Designing a minibinder for a tRNA-binding domain

The binder covers a surface made largely of loops and strands on the tRNA-binding domain of the phenylalanine--tRNA ligase beta subunit from Xylella fastidiosa. Exposed leucines lie there among acidic, basic and small polar side chains.

Target sequence: GEALDLILVARIVNVVPHPESDLLQICQVDVAQDTLLQIVCGASNVRPGLVVPLALLGAKIGALTIKSTTLRGIESNGMLCSAKELGLDTEASGLMELPEDAPIGTPLA

Starting binder, 90 residues: MKLLNPDYSGNFSEVVQQFMERIDEVIEEVKNSNLSEEKKEKMIEVLKEYKEKLEELKEDGSELASEQFAMDILGKVEEKIKEKFKKILQ

The two are predicted to dock like this:
Amino acid sequence: GEALDLILVARIVNVVPHPESDLLQICQVDVAQDTLLQIVCGASNVRPGLVVPLALLGAKIGALTIKSTTLRGIESNGMLCSAKELGLDTEASGLMELPEDAPIGTPLA
Amino acid sequence: MKLLNPDYSGNFSEVVQQFMERIDEVIEEVKNSNLSEEKKEKMIEVLKEYKEKLEELKEDGSELASEQFAMDILGKVEEKIKEKFKKILQ
């Protein structure tokens, strides 16, 4: 459906520590659009070059609808996903790692 | 010592709150241990430090609401606490 089209294959381009929290990182994420998306993330496997599912604003993950938010003063405009959040695995932790050659900007489904 | 419970449930804030309550339990366990008072004080300070960081994040992050986002962060917190405890207990 329309909500499933909002989860895209994405690439983390840049990662810097959050200035106000050593538990968070600020990611710039490519979804094959004109600008990178800024996403605040706490997962342990965040790194530049990683290809992951990205839930755009308006995406539904279980009962959660993704919206823009501010975490310790830094805006986050989407959510990087684990396989558990997407219902693809019951025990996964960390971000779902997709193949390096996955087609950036396409729906995951 | 185990802080993170895979059975925690709820939205982001509720999961973080359950972990913070577990931190309070661990503080009491440290107080009642046979460790030296110096080690107890250092370990309790670490636990309180992370509890405060989590309280601040809970207040900011309640609208994110992903259980898994909370569990990822709490996994990091547990590992950082374990590392600091290892140094104190050497």
């Amino acid at each position: 459906g329309e909500a499933l089209d909002l989860i895209l294959v994405a690439r983390i381009v840049n990662v810097v520590p959050h200035p106000e929290s050593d538990l968070l990182q600020i990611c710039q994420v490519d979804v094959a659009q004109d600008t990178l998306l800024q996403i605040v993330c706490g997962a342990s496997n965040v790194r530049p070059g990683l290809v992951v599912p990205l839930a755009l604003l308006g995406a539904k993950i279980g009962a959660l609808t993704i919206k823009s938010t501010t975490l310790r003063g830094i805006e986050s405009n989407g959510m990087l996903c684990s396989a558990k959040e997407l219902g693809l695995d019951t025990e996964a932790s960390g971000l779902m790692e997709l193949p390096e050659d996955a087609p950036i900007g396409t729906p995951l489904a | 010592m185990k802080l993170l419970n895979p059975d925690y449930s709820g939205n982001f804030s509720e999961v973080v709150q359950q972990f913070m309550e577990r931190i309070d339990e661990v503080i009491e366990e440290v107080k009642n241990s046979n460790l030296s008072e110096e080690k107890k004080e250092k370990m309790i300070e670490v636990l309180k430090e992370y509890k405060e960081k989590l309280e601040e994040l809970k207040e900011d992050g309640s609208e994110l609401a992903s259980e898994q986002f909370a569990m990822d962060i709490l996994g990091k917190v547990e590992e950082k606490i374990k590392e600091k405890f290892k140094k104190i207990l050497q």

The starting binder meets the target with helix 2, helix 3 and the loop between them. All structures and binding effects described here are computer predictions, not measurements. Each mutant carries one or two swaps in the binder and is compared with the incumbent, the best design so far, from which it is made.

1. What does A65L do, at a loop position where alanine only grazes target L64?

Result: The mutant outperforms the starting design in silico and becomes the incumbent. L65 rests against target L71, and binder L57 gains contact with target R72, though binder D72 loses a hydrogen bond to the target backbone. The longer side chain probably covers nonpolar surface that alanine cannot reach.

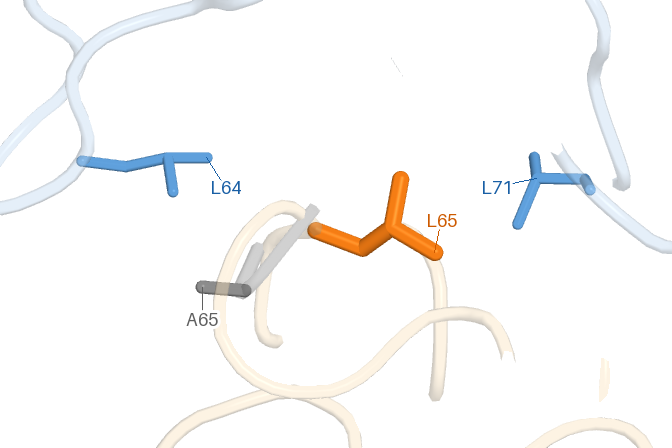
A65L is shown with the old side chain in gray, the new one in orange, and target L64 and L71 in blue. Each close-up shows one of several predicted models, with close polar atoms joined by dashes; the discussion ignores those that don't recur across predictions.

2. How do D60N and K76G fare together? D60 in helix 2 touches target L71 and holds target R72 by a salt bridge and a backbone hydrogen bond. K76 in helix 3 hydrogen-bonds to the backbone of target L23 and G42.

Result: The pair is disfavored by the calculation, and the binder cannot be placed reliably. Losing the acidic charge, losing lysine's reach or loosening a helix with glycine could each contribute.

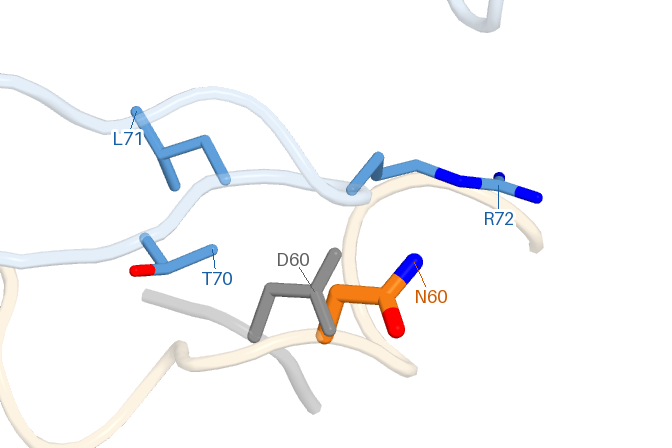
D60N is shown beside target T70, L71 and R72.

3. What follows from L54R, where the helix 2 leucine lightly brushes target L23?

Result: This mutant underperforms in silico. With no dependable model of the complex, contacts cannot explain why, but a long, charged side chain may disturb the binder's own packing or sit poorly beside the target's leucine.

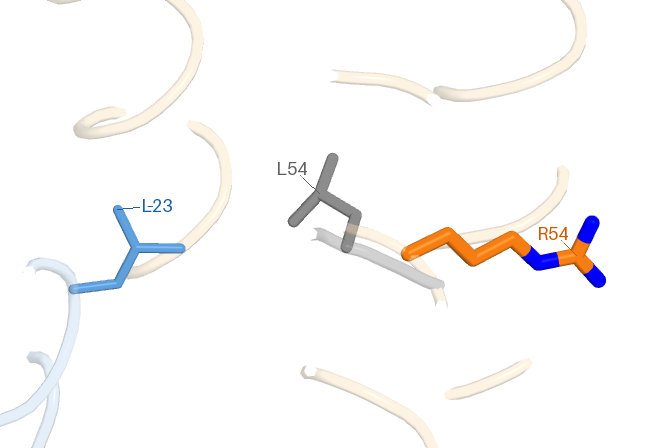
L54R is shown with target L23.

4. What happens with D60Y plus Q68K? D60 engages target L71 and R72, while Q68 in helix 3 lies against target E85.

Result: The calculation strongly disfavors the pair and settles on no clear binding arrangement. Tyrosine may be too bulky and cannot pair its charge with target R72 as an acid can, but the lysine's share is unknown.

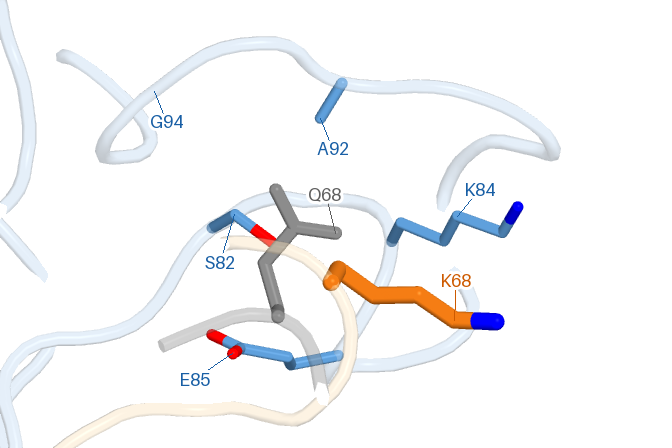
Q68K is shown among target S82, K84, E85, A92 and G94.

5. How does the design respond to K53H with L64E? K53 in helix 2 forms a salt bridge with target D22, and the binder's loop residue L64 touches target K67 and T69.

Result: The mutant outperforms the incumbent by a wide margin in silico and replaces it. H53 hydrogen-bonds to target S21 and nestles against target L23, E64 keeps the leucine's neighbors, and binder Y50 gains a hydrogen bond to target D22. A compact polar ring may fit better than lysine, and glutamate may suit the positive charge of target K67. Neither swap can take sole credit.

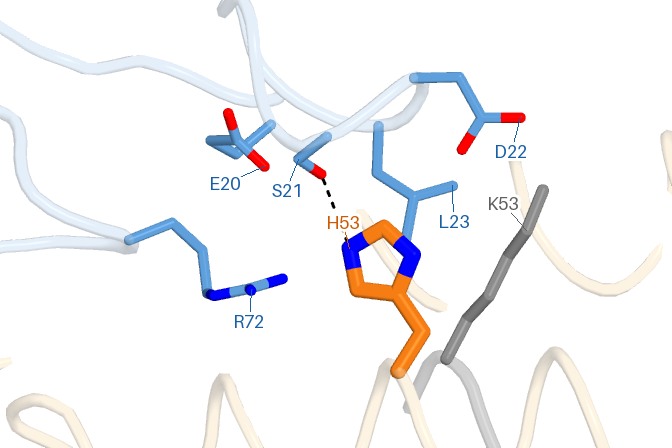
K53H is shown with target S21, D22, L23 and R72.

6. Does M71K matter, at a helix 3 methionine with no lasting target contact?

Result: The computed outcome is essentially unchanged, so the incumbent stays. The new lysine comes near the like charge of target K84, apparently at little cost, perhaps because both side chains are flexible.

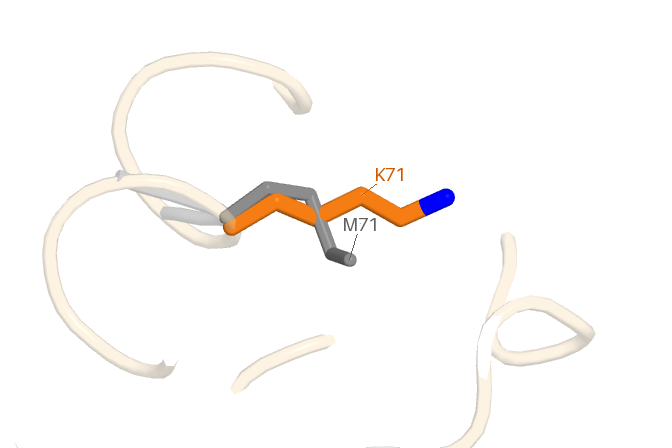
M71K is shown with no target residue close enough to draw.

7. What comes of D60E, given that the aspartate touches target L71 and R72 and hydrogen-bonds to the latter's backbone?

Result: The swap is favored by the calculation and carried forward. E60 makes the same contacts. Binder Y50 now leans on target D22, while binder K80 loses its salt bridge there and binder E56 loses packing against target R72. The contacts offer no clear explanation, though the extra carbon may let the acid reach the backbone more comfortably.

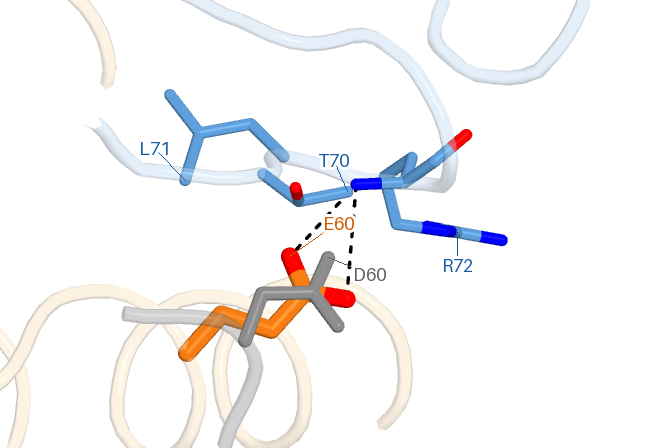
D60E is shown beside target T70, L71 and R72.

8. What about M20L with V77A? M20 in helix 1 has no regular contact with the target, and V77 in helix 3 sits against target L23.

Result: The pair outperforms the incumbent in silico, and both swaps are kept. L20 stays off the interface, and A77 still touches target L23. Binder D72 gains contact with target G42, while binder K76 loses its hydrogen bond to target L23 and binder K80 its contact there. Alanine may let helix 3 settle differently, or leucine may improve the binder's core.

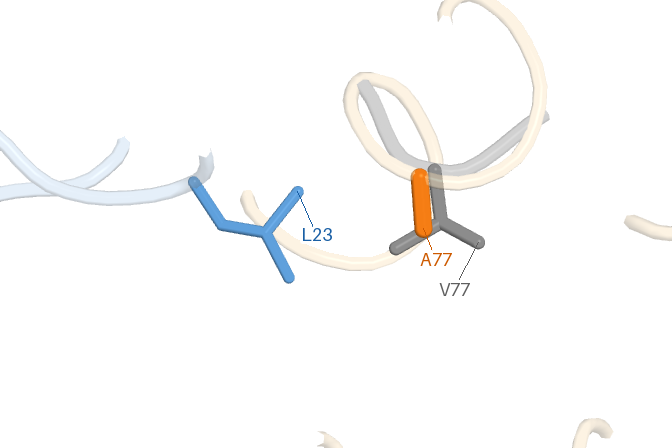
V77A is shown with target L23.

9. How does L57H fare, where the helix 2 leucine lies along target R72?

Result: It is strongly disfavored by the calculation. H57 hydrogen-bonds to target S21 and touches target L24 and R72, while binder H53 loses its packing against that arginine. A polar ring may be costly to bury here and may crowd H53, so new contacts need not mean a better design.

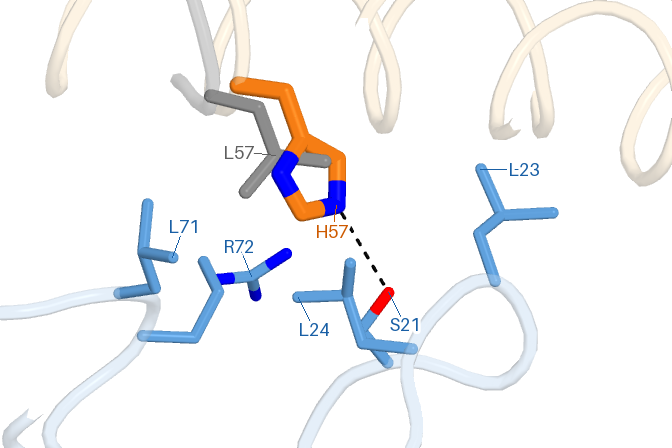
L57H is shown among target S21, L23, L24, L71 and R72.

10. Do D7E and S33L make a difference, at loop positions that have no persistent contact with the target?

Result: The mutant is about level with the incumbent in silico and is not kept. Neither new residue engages the target, which probably explains the tie.

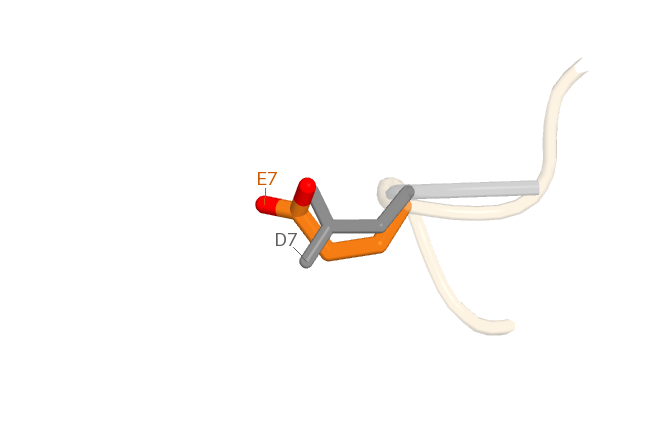
D7E is shown with no target residue within drawing distance.

11. What does H53Q do? The histidine hydrogen-bonds to target S21 and R72 and also touches target L23.

Result: The calculation finds little difference, and histidine stays. Q53 retains the hydrogen bond to target S21 and contact with target R72, while binder L57 picks up target L24 and L71. Glutamine seems close enough in length and polarity to do much the same job.

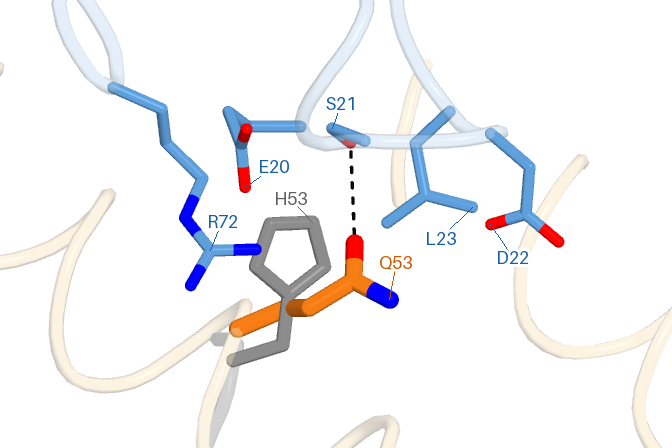
H53Q is shown with target S21, D22, L23 and R72.

12. What is the effect of L4Y with Y50K? Loop residue L4 makes no consistent target contact, whereas Y50 in helix 2 rests on target D22 and hydrogen-bonds to it.

Result: Together they underperform in silico. Y4 remains off the interface, K50 forms a salt bridge with target D22, and binder E60 loses packing against target R72. An exposed charge pair may be worth less than tyrosine's ring and hydroxyl, although an effect of L4Y cannot be excluded.

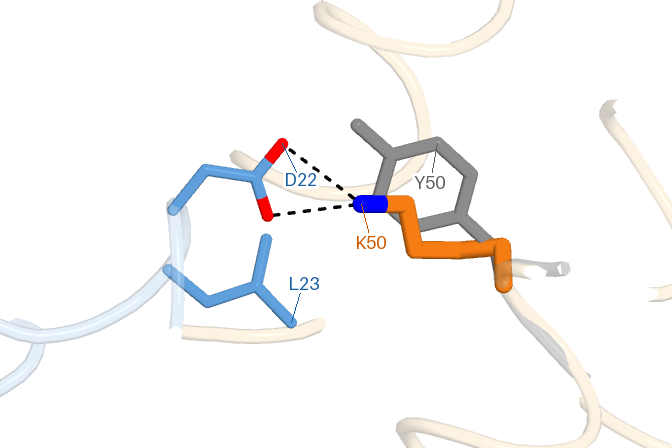
Y50K is shown beside target D22 and L23.

13. How do H53S and E64P compare with the incumbent? H53 spans target S21, L23 and R72, and E64 touches and hydrogen-bonds to target T69.

Result: The calculation disfavors this mutant. S53 retains only a hydrogen bond to target R72, and P64 touches target K67 and T69 without bonding. Binder G61 and E63 gain polar contacts, but binder E60 loses its hold on target L71 and R72. Serine may be too small, or proline may reshape the loop at E60's expense.

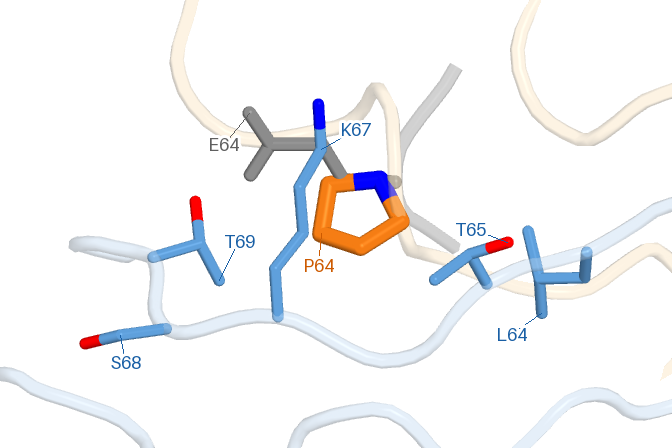
E64P is shown with target L64, T65, K67, S68 and T69.

14. What happens when E63V accompanies F69L? Loop residue E63 skims target L64, while F69 in helix 3 presses against target L24 and C41.

Result: The mutant underperforms badly in silico. V63 remains marginal to the interface, and L69 contacts target G42 and A43 instead of the ring's partners. Binder L57 and E60 both lose packing against target R72. Loss of the aromatic ring plausibly shifts the whole interface, though F69L is not tested alone.

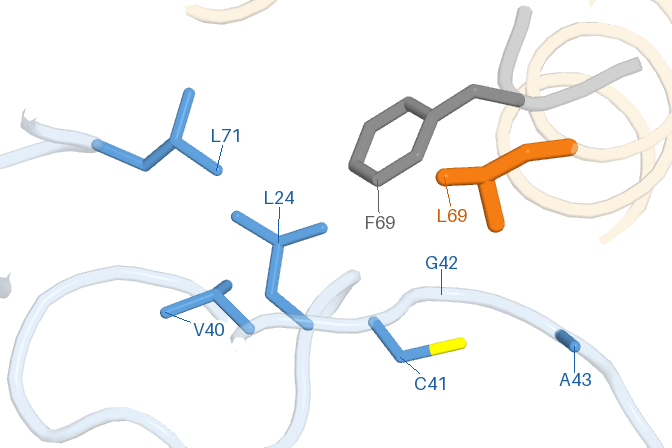
F69L is shown among target L24, V40, C41, G42, A43 and L71.

15. Where do L57E and D72L lead? L57 touches target R72, and the binder's D72 in helix 3 lies against target G42 and A43.

Result: The pair is heavily disfavored by the calculation, which yields no trustworthy placement. A charge at position 57 may be hard to bury, in keeping with the histidine result, but removing the aspartate could also matter.

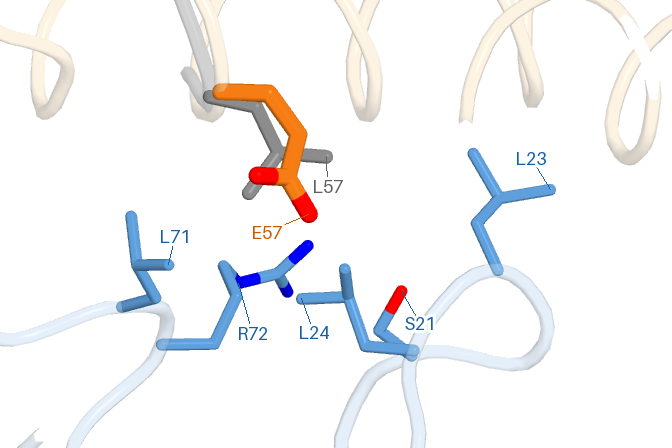
L57E, laid onto the earlier design's pose, is shown with target S21, L23, L24, L71 and R72.

16. What do H53L and E64F bring? The histidine hydrogen-bonds to target S21 and R72, and the glutamate to target T69.

Result: In silico, this combination underperforms the incumbent. L53 still touches target S21, L23 and R72, and F64 lies against target K67 and T69, but the hydrogen bonds are gone. Nonpolar contact alone appears insufficient at one or both positions.

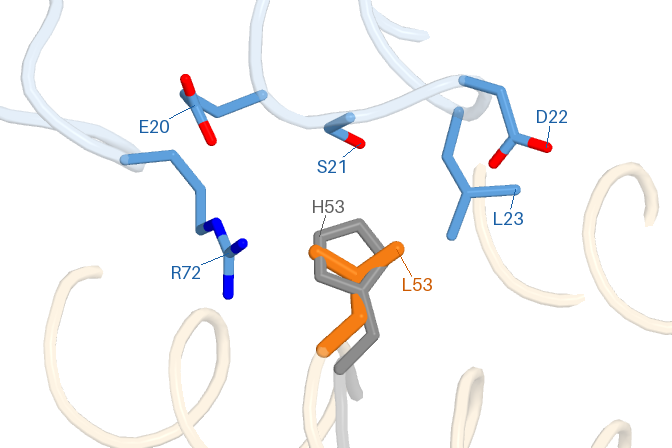
H53L is shown with target S21, D22, L23 and R72.

17. How does L65G fare, where the loop leucine rests on target L71?

Result: Glycine is disfavored by the calculation. It merely brushes target L64 and no longer reaches target L71. The backbone of binder E60 gains a hydrogen bond to target T69, which apparently cannot offset the lost packing and a probably looser loop.

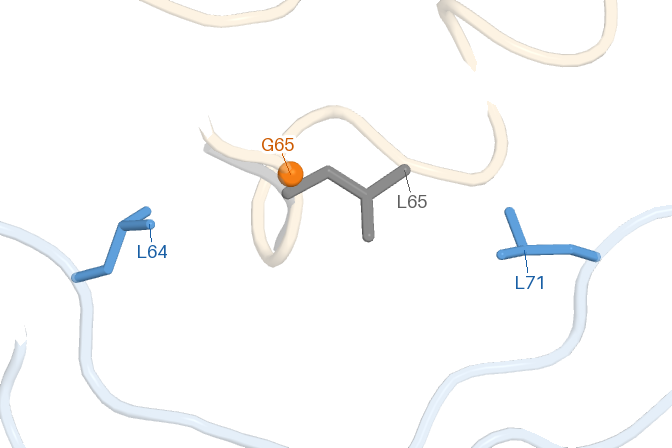
L65G is shown beside target L64 and L71.

18. What does L65I do at that same contact with target L71?

Result: Isoleucine underperforms leucine in silico. It still touches target L71, so the contacts do not explain the difference. Branching next to the backbone may suit this loop less well.

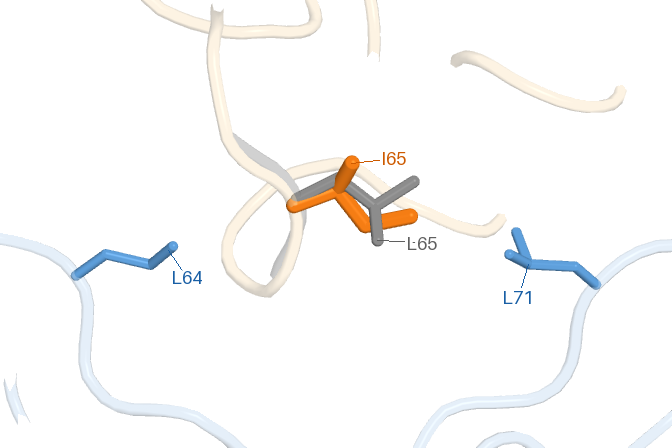
L65I is shown beside target L64 and L71.

The best design overall is mutant 8, which the calculation strongly favors over the start. It carries M20L, K53H, D60E, L64E, A65L and V77A, and its interface is predicted with confidence.

Final sequence: MKLLNPDYSGNFSEVVQQFLERIDEVIEEVKNSNLSEEKKEKMIEVLKEYKEHLEELKEEGSEELSEQFAMDILGKAEEKIKEKFKKILQ

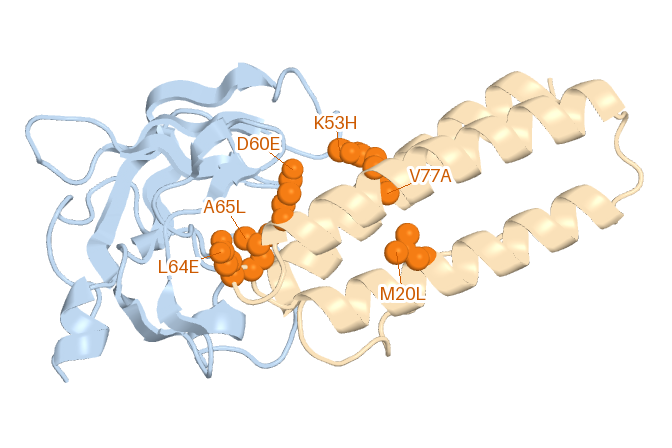
The final complex is shown with the target in pale blue, the binder in pale orange and the side chains that differ from the start as orange spheres.

What does this target want from a binder? Around target L71 and R72, the predictions favor leucine at binder positions 57 and 65 and glutamate at 60, each supported by a single swap. Binder E56 adds a modelled salt bridge to that arginine. Facing target S21, position 53 does about equally well with histidine or glutamine, both medium-sized hydrogen-bonding side chains.

Paired swaps suggest, less firmly, an aromatic ring at binder position 69 against target L24 and C41, tyrosine at 50 beside target D22, glutamate at 64 beside target T69, and alanine at 77 against target L23. The favored design also retains binder D72 and K76 along the target loop containing G42.

The predictions argue against histidine at binder position 57 and probably other polar residues there, against arginine at 54, and against shrinking or rebranching L65. Mutants that remove the acid at 60 or put nonpolar side chains at both 53 and 64 are also disfavored. Overall, they favor well-fitted nonpolar side chains bordered by hydrogen bonds, and an added salt bridge or hydrogen bond does not by itself ensure stronger predicted binding.